Fitting an antibody to a Streptomyces isomerase

A phenylalanine sits in a loop just past a helix of this Streptomyces isomerase, with leucines nearby and a glutamate off to one side. Here an antibody Fv is edited against that patch. Every structure and binding outcome below is predicted by computer, and none is measured.

The target: MSDITTTVTQYLALWNETDADKRAAGIAELFAPDAPYIDPLAAVEGHEGFGAVVAGAQEQFKGLSFELHGTVDTHHNLARFQWGLVTAPGTEPVAIGFDVLVTGDDGRIKGVYGFLDKVPGA

The starting antibody: VH: EVKLEESGGGLVQPGGSMKLSCVASGFTFSEKPMNWVRQSPEKGLDWVAEILRKKQGGVTHYAESVKGRFTISRDDSKNSVYLQMNNLRPEDTGIYYCTPAEPSESYWGQGTLVTVSA VL: DVVMTQTPLSLPVSLGDQASISCRSSQSPGIFALFVYIHWFLQKPGQSPKLLIYKASNRASGVPERFSGSGSGTDFTLKISRVEAEDLGVYFCSQSRLFTQTFGGGTKLEIK

Modelled complex:
Amino acid sequence: MSDITTTVTQYLALWNETDADKRAAGIAELFAPDAPYIDPLAAVEGHEGFGAVVAGAQEQFKGLSFELHGTVDTHHNLARFQWGLVTAPGTEPVAIGFDVLVTGDDGRIKGVYGFLDKVPGA
Amino acid sequence: EVKLEESGGGLVQPGGSMKLSCVASGFTFSEKPMNWVRQSPEKGLDWVAEILRKKQGGVTHYAESVKGRFTISRDDSKNSVYLQMNNLRPEDTGIYYCTPAEPSESYWGQGTLVTVSA
Amino acid sequence: DVVMTQTPLSLPVSLGDQASISCRSSQSPGIFALFVYIHWFLQKPGQSPKLLIYKASNRASGVPERFSGSGSGTDFTLKISRVEAEDLGVYFCSQSRLFTQTFGGGTKLEIK
């Protein structure tokens, strides 16, 4: 329970890591090899798939950062949380997502399943 | 009834400066990002700048053609958005409109004419 | 940079005709499709642009049902099922992205 909240924090940090080598290393440390990442915009598997999604998002959203929005709710190996895409820390997000993150017995991410709660222009 | 009233346009020589104003009513101004868009016969409709809501940091964005020369700002207490234009060029000539950036609420006023000519 | 190409540039019609205007984006929205939107405006002679369709297919308030928008990816269409005199003018498409907007060059709808 306590370690999965740390995993969520590390997961969100990957979305903000702009050094491609550091990001790839972090993904390999944090994710199981075949873990799915699924949101309304992408459905991929594995480290390379997730890395491509993050790289694409960083390019589209230059000048923005991802941050936890609210708290992390956890049970066993599940976490649910919202994240915000923000112009600066603590500002109202321009987009809000909702994710469920699943860990395996080794503590690595086994899957991430996401939704968008607020999109820009809404 | 939504109303947008642009003002401050006129004739100016190349290299000159001008400040446009837009006063809005009929909607909650502080809850809307605001745009400036210009129109000329030669170039059609051309987005100029956007300013986000104060809650989102009031962050500004500019078309490449005006970056460094134009400054968008807002005063929510006056329901107003402004465009400071410096180092004006003939290609900046056109009718300037302010609009809310919300997709479903793209209302336009009558615009204000800016003519940049020797 | 995104370029929005409208066709045709001029569309002569008779009243009561069906009309169709095309708008093509130079770039696919890709994985960010939910953050990229197409809109349609009408500018009648001597007037400011007015919103007709937002987010590809949603009619703005007060827009008659004879107007419809469709399309996805890079190709979008505005259709008018029966053209009326008040529909004449210049139609513009636009693409909004997260902090930018790009307009098409316009299509003049005019009587034959």

Antibody residues carry H: or L: for the heavy or light chain and are numbered sequentially along each; unprefixed residues are the target's. That phenylalanine is Phe61, and light-chain loops cover it while CDR-H2 meets Glu92. The starting design is the first running best.

Round one makes H:R53S, L:I31P, L:F32Y and L:L34G. H:Arg53 forms a salt bridge with Glu92, L:Ile31 and L:Leu34 rest on Leu41, and L:Phe32 lies along Gly56, Ala57, Gln60 and Phe61. The variant underperforms badly in silico, with no reliable pose. Losing a charge pair and hydrophobic bulk together may be too much.

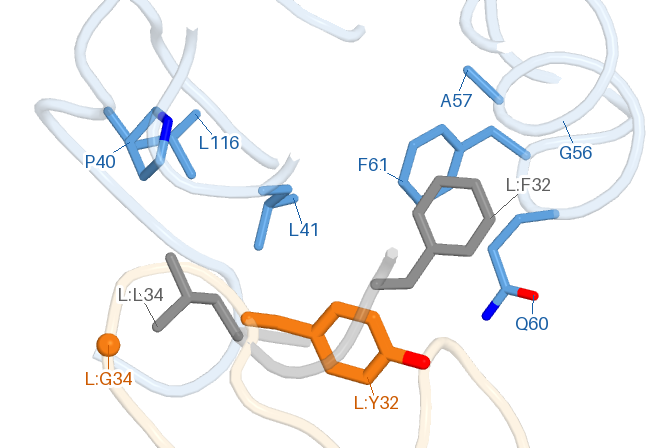
L:F32Y and L:L34G overlaid on the earlier pose near Leu41 and Phe61, with old side chains gray, new ones orange and target residues blue. Each close-up shows one of several predicted models, with close polar atoms joined by dashes; the discussion ignores those that don't recur across predictions.

Round two combines H:L52F, H:K55R and L:F35D. H:Leu52 grazes Thr87 and Val94, H:Lys55 shares a backbone hydrogen bond with Glu92, and L:Phe35 nestles among Phe61, Leu116, Val119 and Pro120. The set is expected to reduce affinity. Its placement is uncertain, plausibly because aspartate brings charge into an oily pocket.

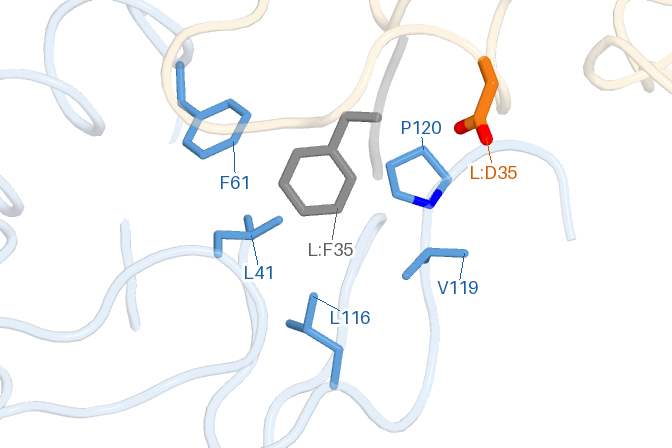
L:F35D overlaid on the earlier pose beside Phe61, Leu116 and Pro120.

Round three tries H:K55N, L:I31M, L:F32S and L:F35W, at the contacts with Glu92, Leu41, the helix and the pocket respectively. It underperforms in silico. The asparagine adds a hydrogen bond to Glu92 and the tryptophan reaches Leu85 and Ala95, but methionine and serine only skim the target. Lost helix packing may outweigh the gains.

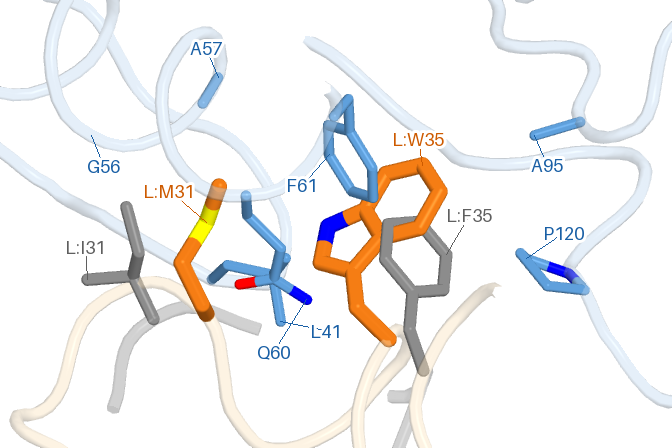
L:F35W and L:I31M near Leu41, Phe61 and Ala95.

Round four pairs H:P103V, where proline rests on Gly121, with L:F35Y in the pocket. Affinity is expected to fall, and no dependable pose emerges. A buried hydroxyl or a looser CDR-H3 could be responsible.

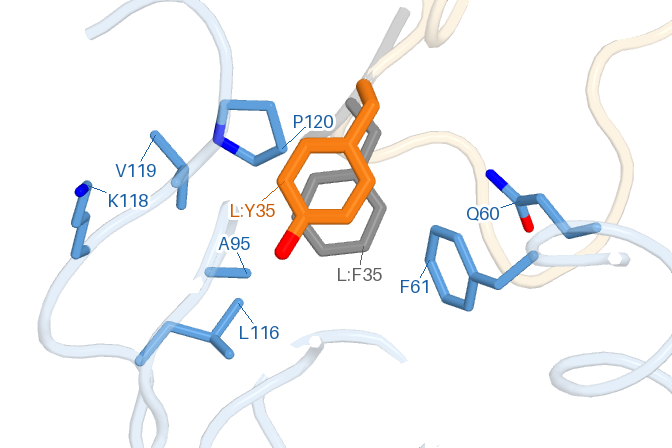
L:F35Y among Phe61, Ala95 and Leu116.

In round five, L:F32Y, L:L34Y and L:F35I alter the residues on the helix, Leu41 and the pocket. The design underperforms by a wide margin in silico and cannot be placed confidently. Reshaping these neighbors together probably spoils the loop's fit.

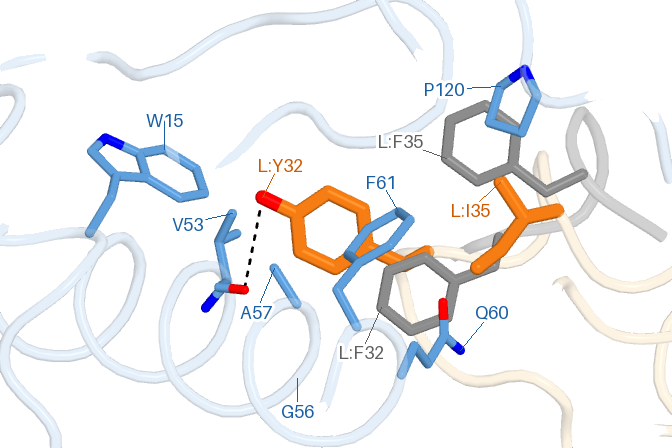
L:F32Y and L:F35I near Ala57, Phe61 and Pro120.

Round six makes L:I31T and L:F32Y, replacing the isoleucine on Leu41 and the phenylalanine on the helix. The pair outperforms the start in silico and becomes the running best. L:Thr31 makes no steady contact, while L:Tyr32 hydrogen-bonds to Asp39 and lies against Leu41, Val53, Gly56 and Ala57. L:Leu34 gains Phe61 and a backbone bond to Gln60, and L:Phe35 gains Ala95. Tyrosine seems to suit a greasy surface with a polar rim, so its earlier losses may reflect the accompanying edits.

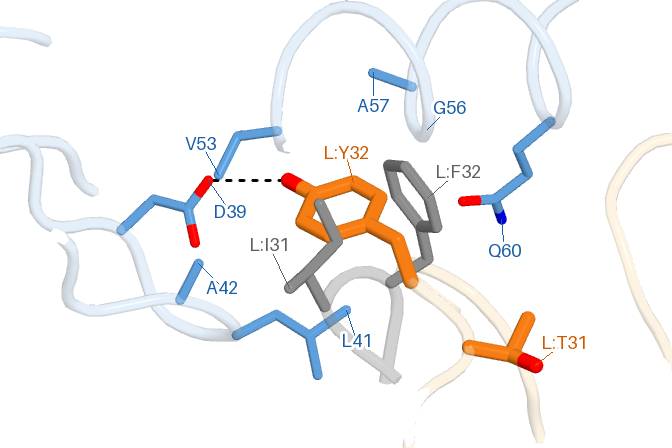
L:F32Y and L:I31T near Asp39, Leu41 and Val53, with the old binder overlaid on the new pose.

Round seven brings L:Y32N, L:L34P, L:K55R and L:F99W. Besides the tyrosine and leucine just described, these replace a lysine bonded to the Gly121 and Ala122 backbone and a phenylalanine on Leu64. A steep drop in affinity is expected. The pose is unresolved, perhaps because CDR-L1 loses a ring and proline constrains its backbone.

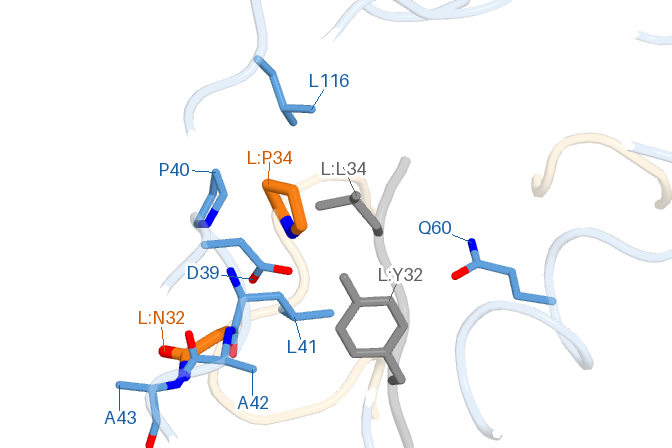
L:Y32N and L:L34P overlaid on the earlier pose near Asp39, Leu41 and Gln60.

Round eight's edits are H:G57H and L:Y37I. The glycine brushes Thr87 and Thr91, the tyrosine Val119 and Pro120. This design falls far short in silico, without a trustworthy pose. Such faint contacts do not explain the loss; either residue may support its loop's shape.

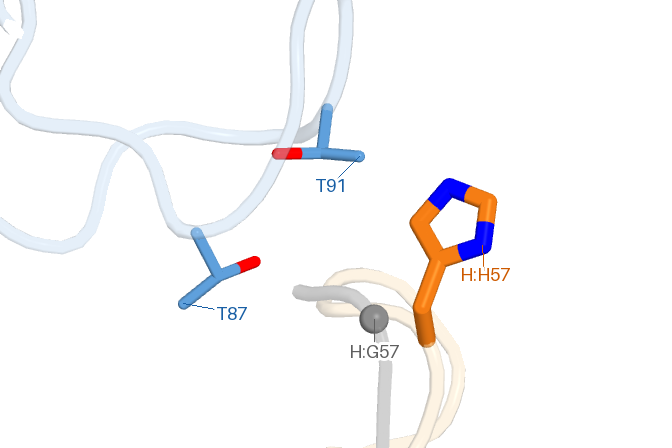
H:G57H beside Thr87 and Thr91.

Round nine changes that glycine with H:G57D and adds L:L98T, where leucine sits against Phe61 and Pro120. Affinity is expected to fall sharply, and the docking is again uncertain. Threonine offers less hydrophobic surface, and CDR-H2 may need glycine's flexibility.

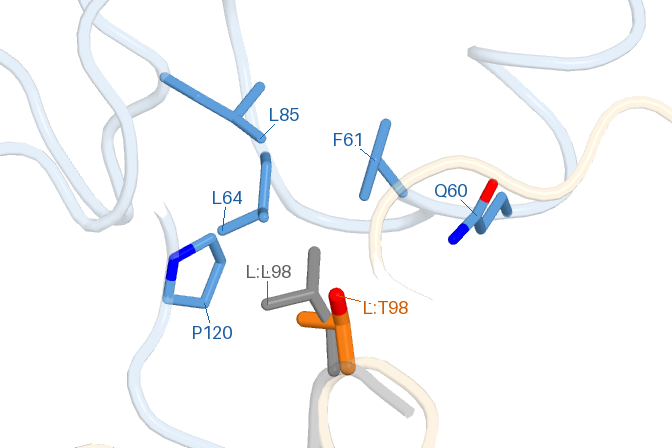
L:L98T near Phe61, Leu64 and Pro120.

Round ten makes H:P33D and L:A33S. The proline has no steady contact, and the alanine grazes Leu41 and Gln60. The pair is expected to enhance affinity, and both edits are kept. The serine grazes the same residues and the aspartate skims Gly121. Elsewhere, H:Arg53 gains hydrogen bonds to the Gly121 and Ala122 backbone and H:Gln56 bonds to Glu92, though L:Leu34 loses its Gln60 bond. The benefit looks indirect.

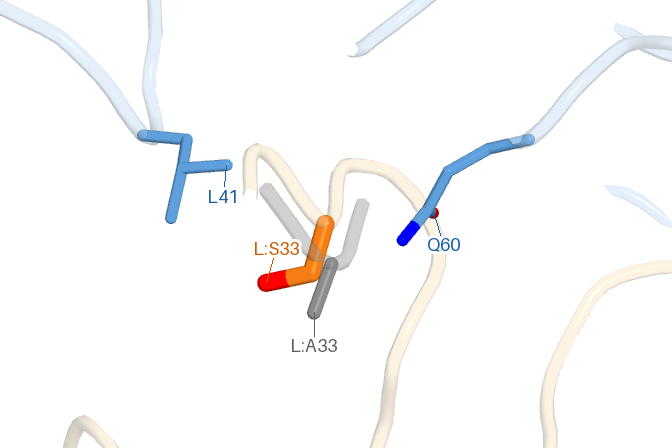
L:A33S beside Leu41 and Gln60.

Round eleven tries H:Q56V, L:Y32L and L:S33Q. The glutamine bonds to Thr87, Glu92 and Pro93, the tyrosine spans Asp39 and the helix, and the serine lies at the edge. The variant heavily underperforms in silico. Valine retains the Thr87 backbone bond and packing on Glu92 and Val94, but leucine only brushes Ala42 and Gln60, and H:Arg53 loses its salt bridge and hydrogen bonds. Weakened polar anchors on both chains are the likely cause.

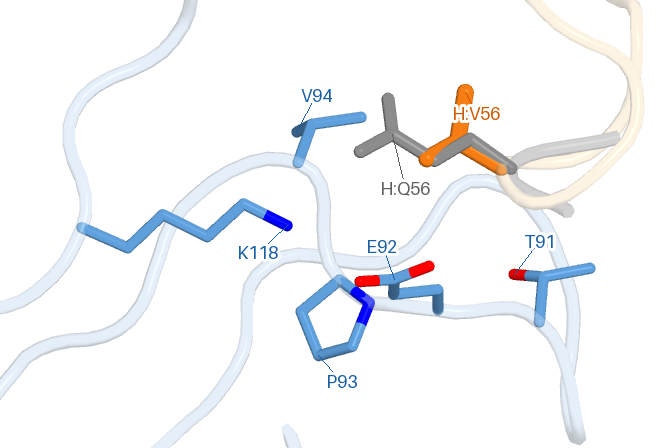
H:Q56V near Glu92, Pro93 and Val94.

Round twelve combines H:A101T, L:V36S, L:F99W and L:T100S. The alanine skims Gly121, the phenylalanine rests on Leu64, and the others have no steady contact. It outperforms the running best in silico and replaces it. H:Thr101 presses on Gly121 and L:Trp99 extends to Val94, while L:Tyr32 loses a backbone bond to Gln60 and L:Leu98 slips off Leu64. The added packing may help, though no edit is isolated.

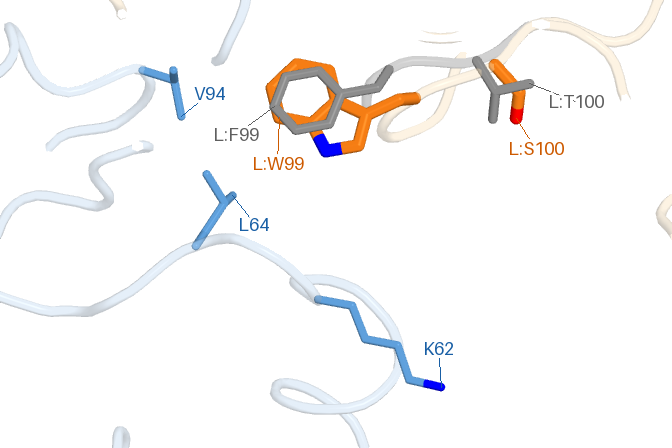
L:F99W and L:T100S near Leu64 and Val94.

Round thirteen makes L:R97N, L:W99F and L:Q101W. Only the tryptophan being replaced holds the target, at Leu64 and Val94. Affinity is expected to rise, and these edits carry forward. The restored phenylalanine keeps only Leu64, the other new residues make no steady contact, and L:Thr31 settles against Gln60. The contacts leave the gain largely unexplained, but tryptophan at L:99 appears dispensable.

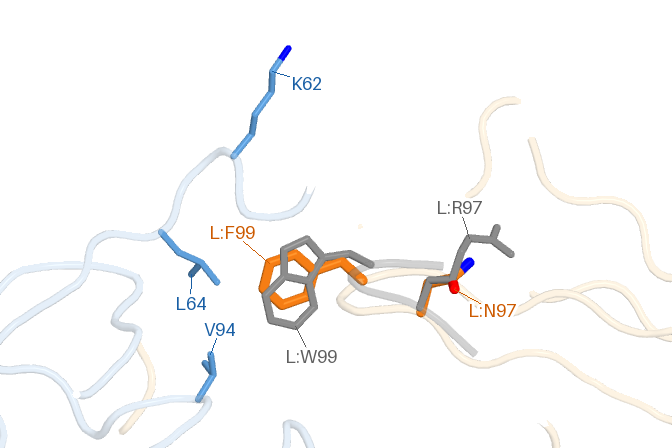
L:W99F and L:R97N near Leu64 and Val94.

Round fourteen applies H:L52R, L:S33D, L:F35L and L:L98D. The first two positions graze the target, L:Phe35 fills the pocket, and L:Leu98 touches Phe61, Leu64 and Pro120. The result underperforms severely in silico, with no convincing pose. A smaller pocket residue and new charges beside hydrophobic surface probably both hurt.

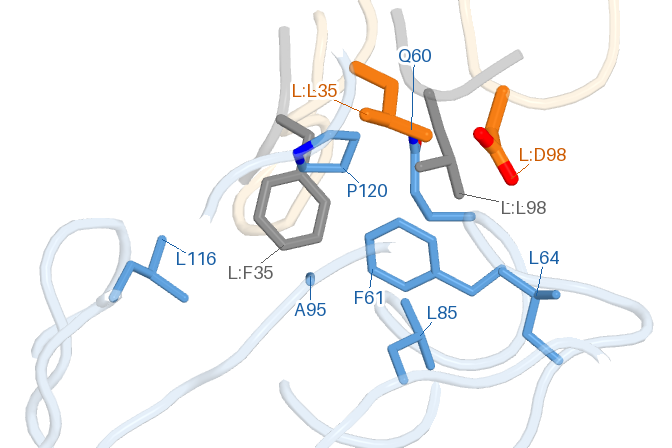
L:F35L and L:L98D near Phe61, Leu85 and Pro120.

Round fifteen makes H:R53Q, H:G57Y, H:P103R and L:L34I. These replace the arginine paired with Glu92, the glycine near Thr87, the proline on Ala122, and the leucine on Pro40, Phe61 and Leu116. The set is expected to reduce affinity greatly, and its pose is indeterminate. The missing salt bridge and altered loop shapes are plausible causes.

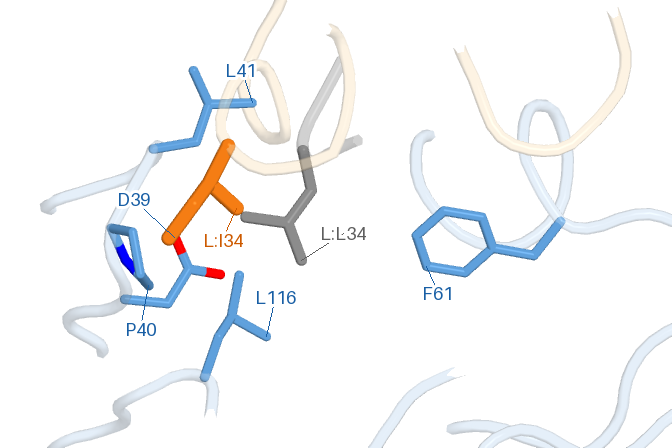
L:L34I overlaid on the earlier pose near Pro40, Phe61 and Leu116.

The overall best comes from round thirteen. It far outperforms the start in silico and has a confidently predicted interface.

Its sequence: VH: EVKLEESGGGLVQPGGSMKLSCVASGFTFSEKDMNWVRQSPEKGLDWVAEILRKKQGGVTHYAESVKGRFTISRDDSKNSVYLQMNNLRPEDTGIYYCTPTEPSESYWGQGTLVTVSA VL: DVVMTQTPLSLPVSLGDQASISCRSSQSPGTYSLFSYIHWFLQKPGQSPKLLIYKASNRASGVPERFSGSGSGTDFTLKISRVEAEDLGVYFCSQSNLFSWTFGGGTKLEIK

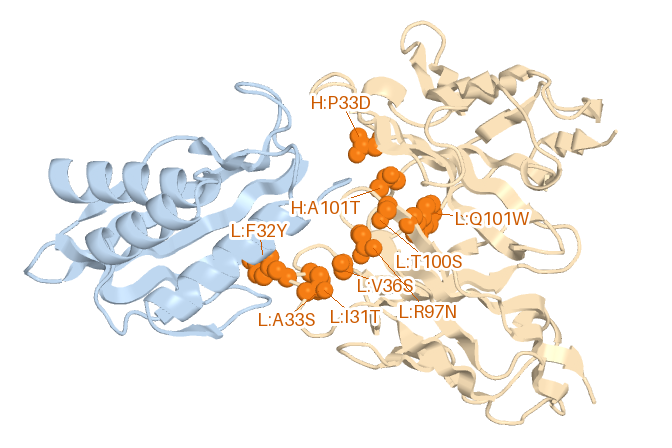
The final complex, target pale blue and binder pale orange, with side chains that differ from the start as orange spheres.

What the predictions favor is a hydrophobic center with polar anchors on either side. Around Phe61, that means leucines at L:34 and L:98, phenylalanine at L:35 reaching Leu85, Ala95, Leu116 and Pro120, and an aromatic ring at L:99 on Leu64. Tyrosine at L:32 covers the helix and bonds to Asp39. Across the site, H:Arg53 and H:Gln56 supply charge and hydrogen bonds to Glu92, while H:Lys55 pairs with its backbone.

Since edits always came in groups, the cautions are inferences. The predictions argue against putting charge into the center, shrinking L:Tyr32, replacing L:Leu34 or L:Phe35, removing the Glu92 salt bridge, or giving H:Gly57 a side chain.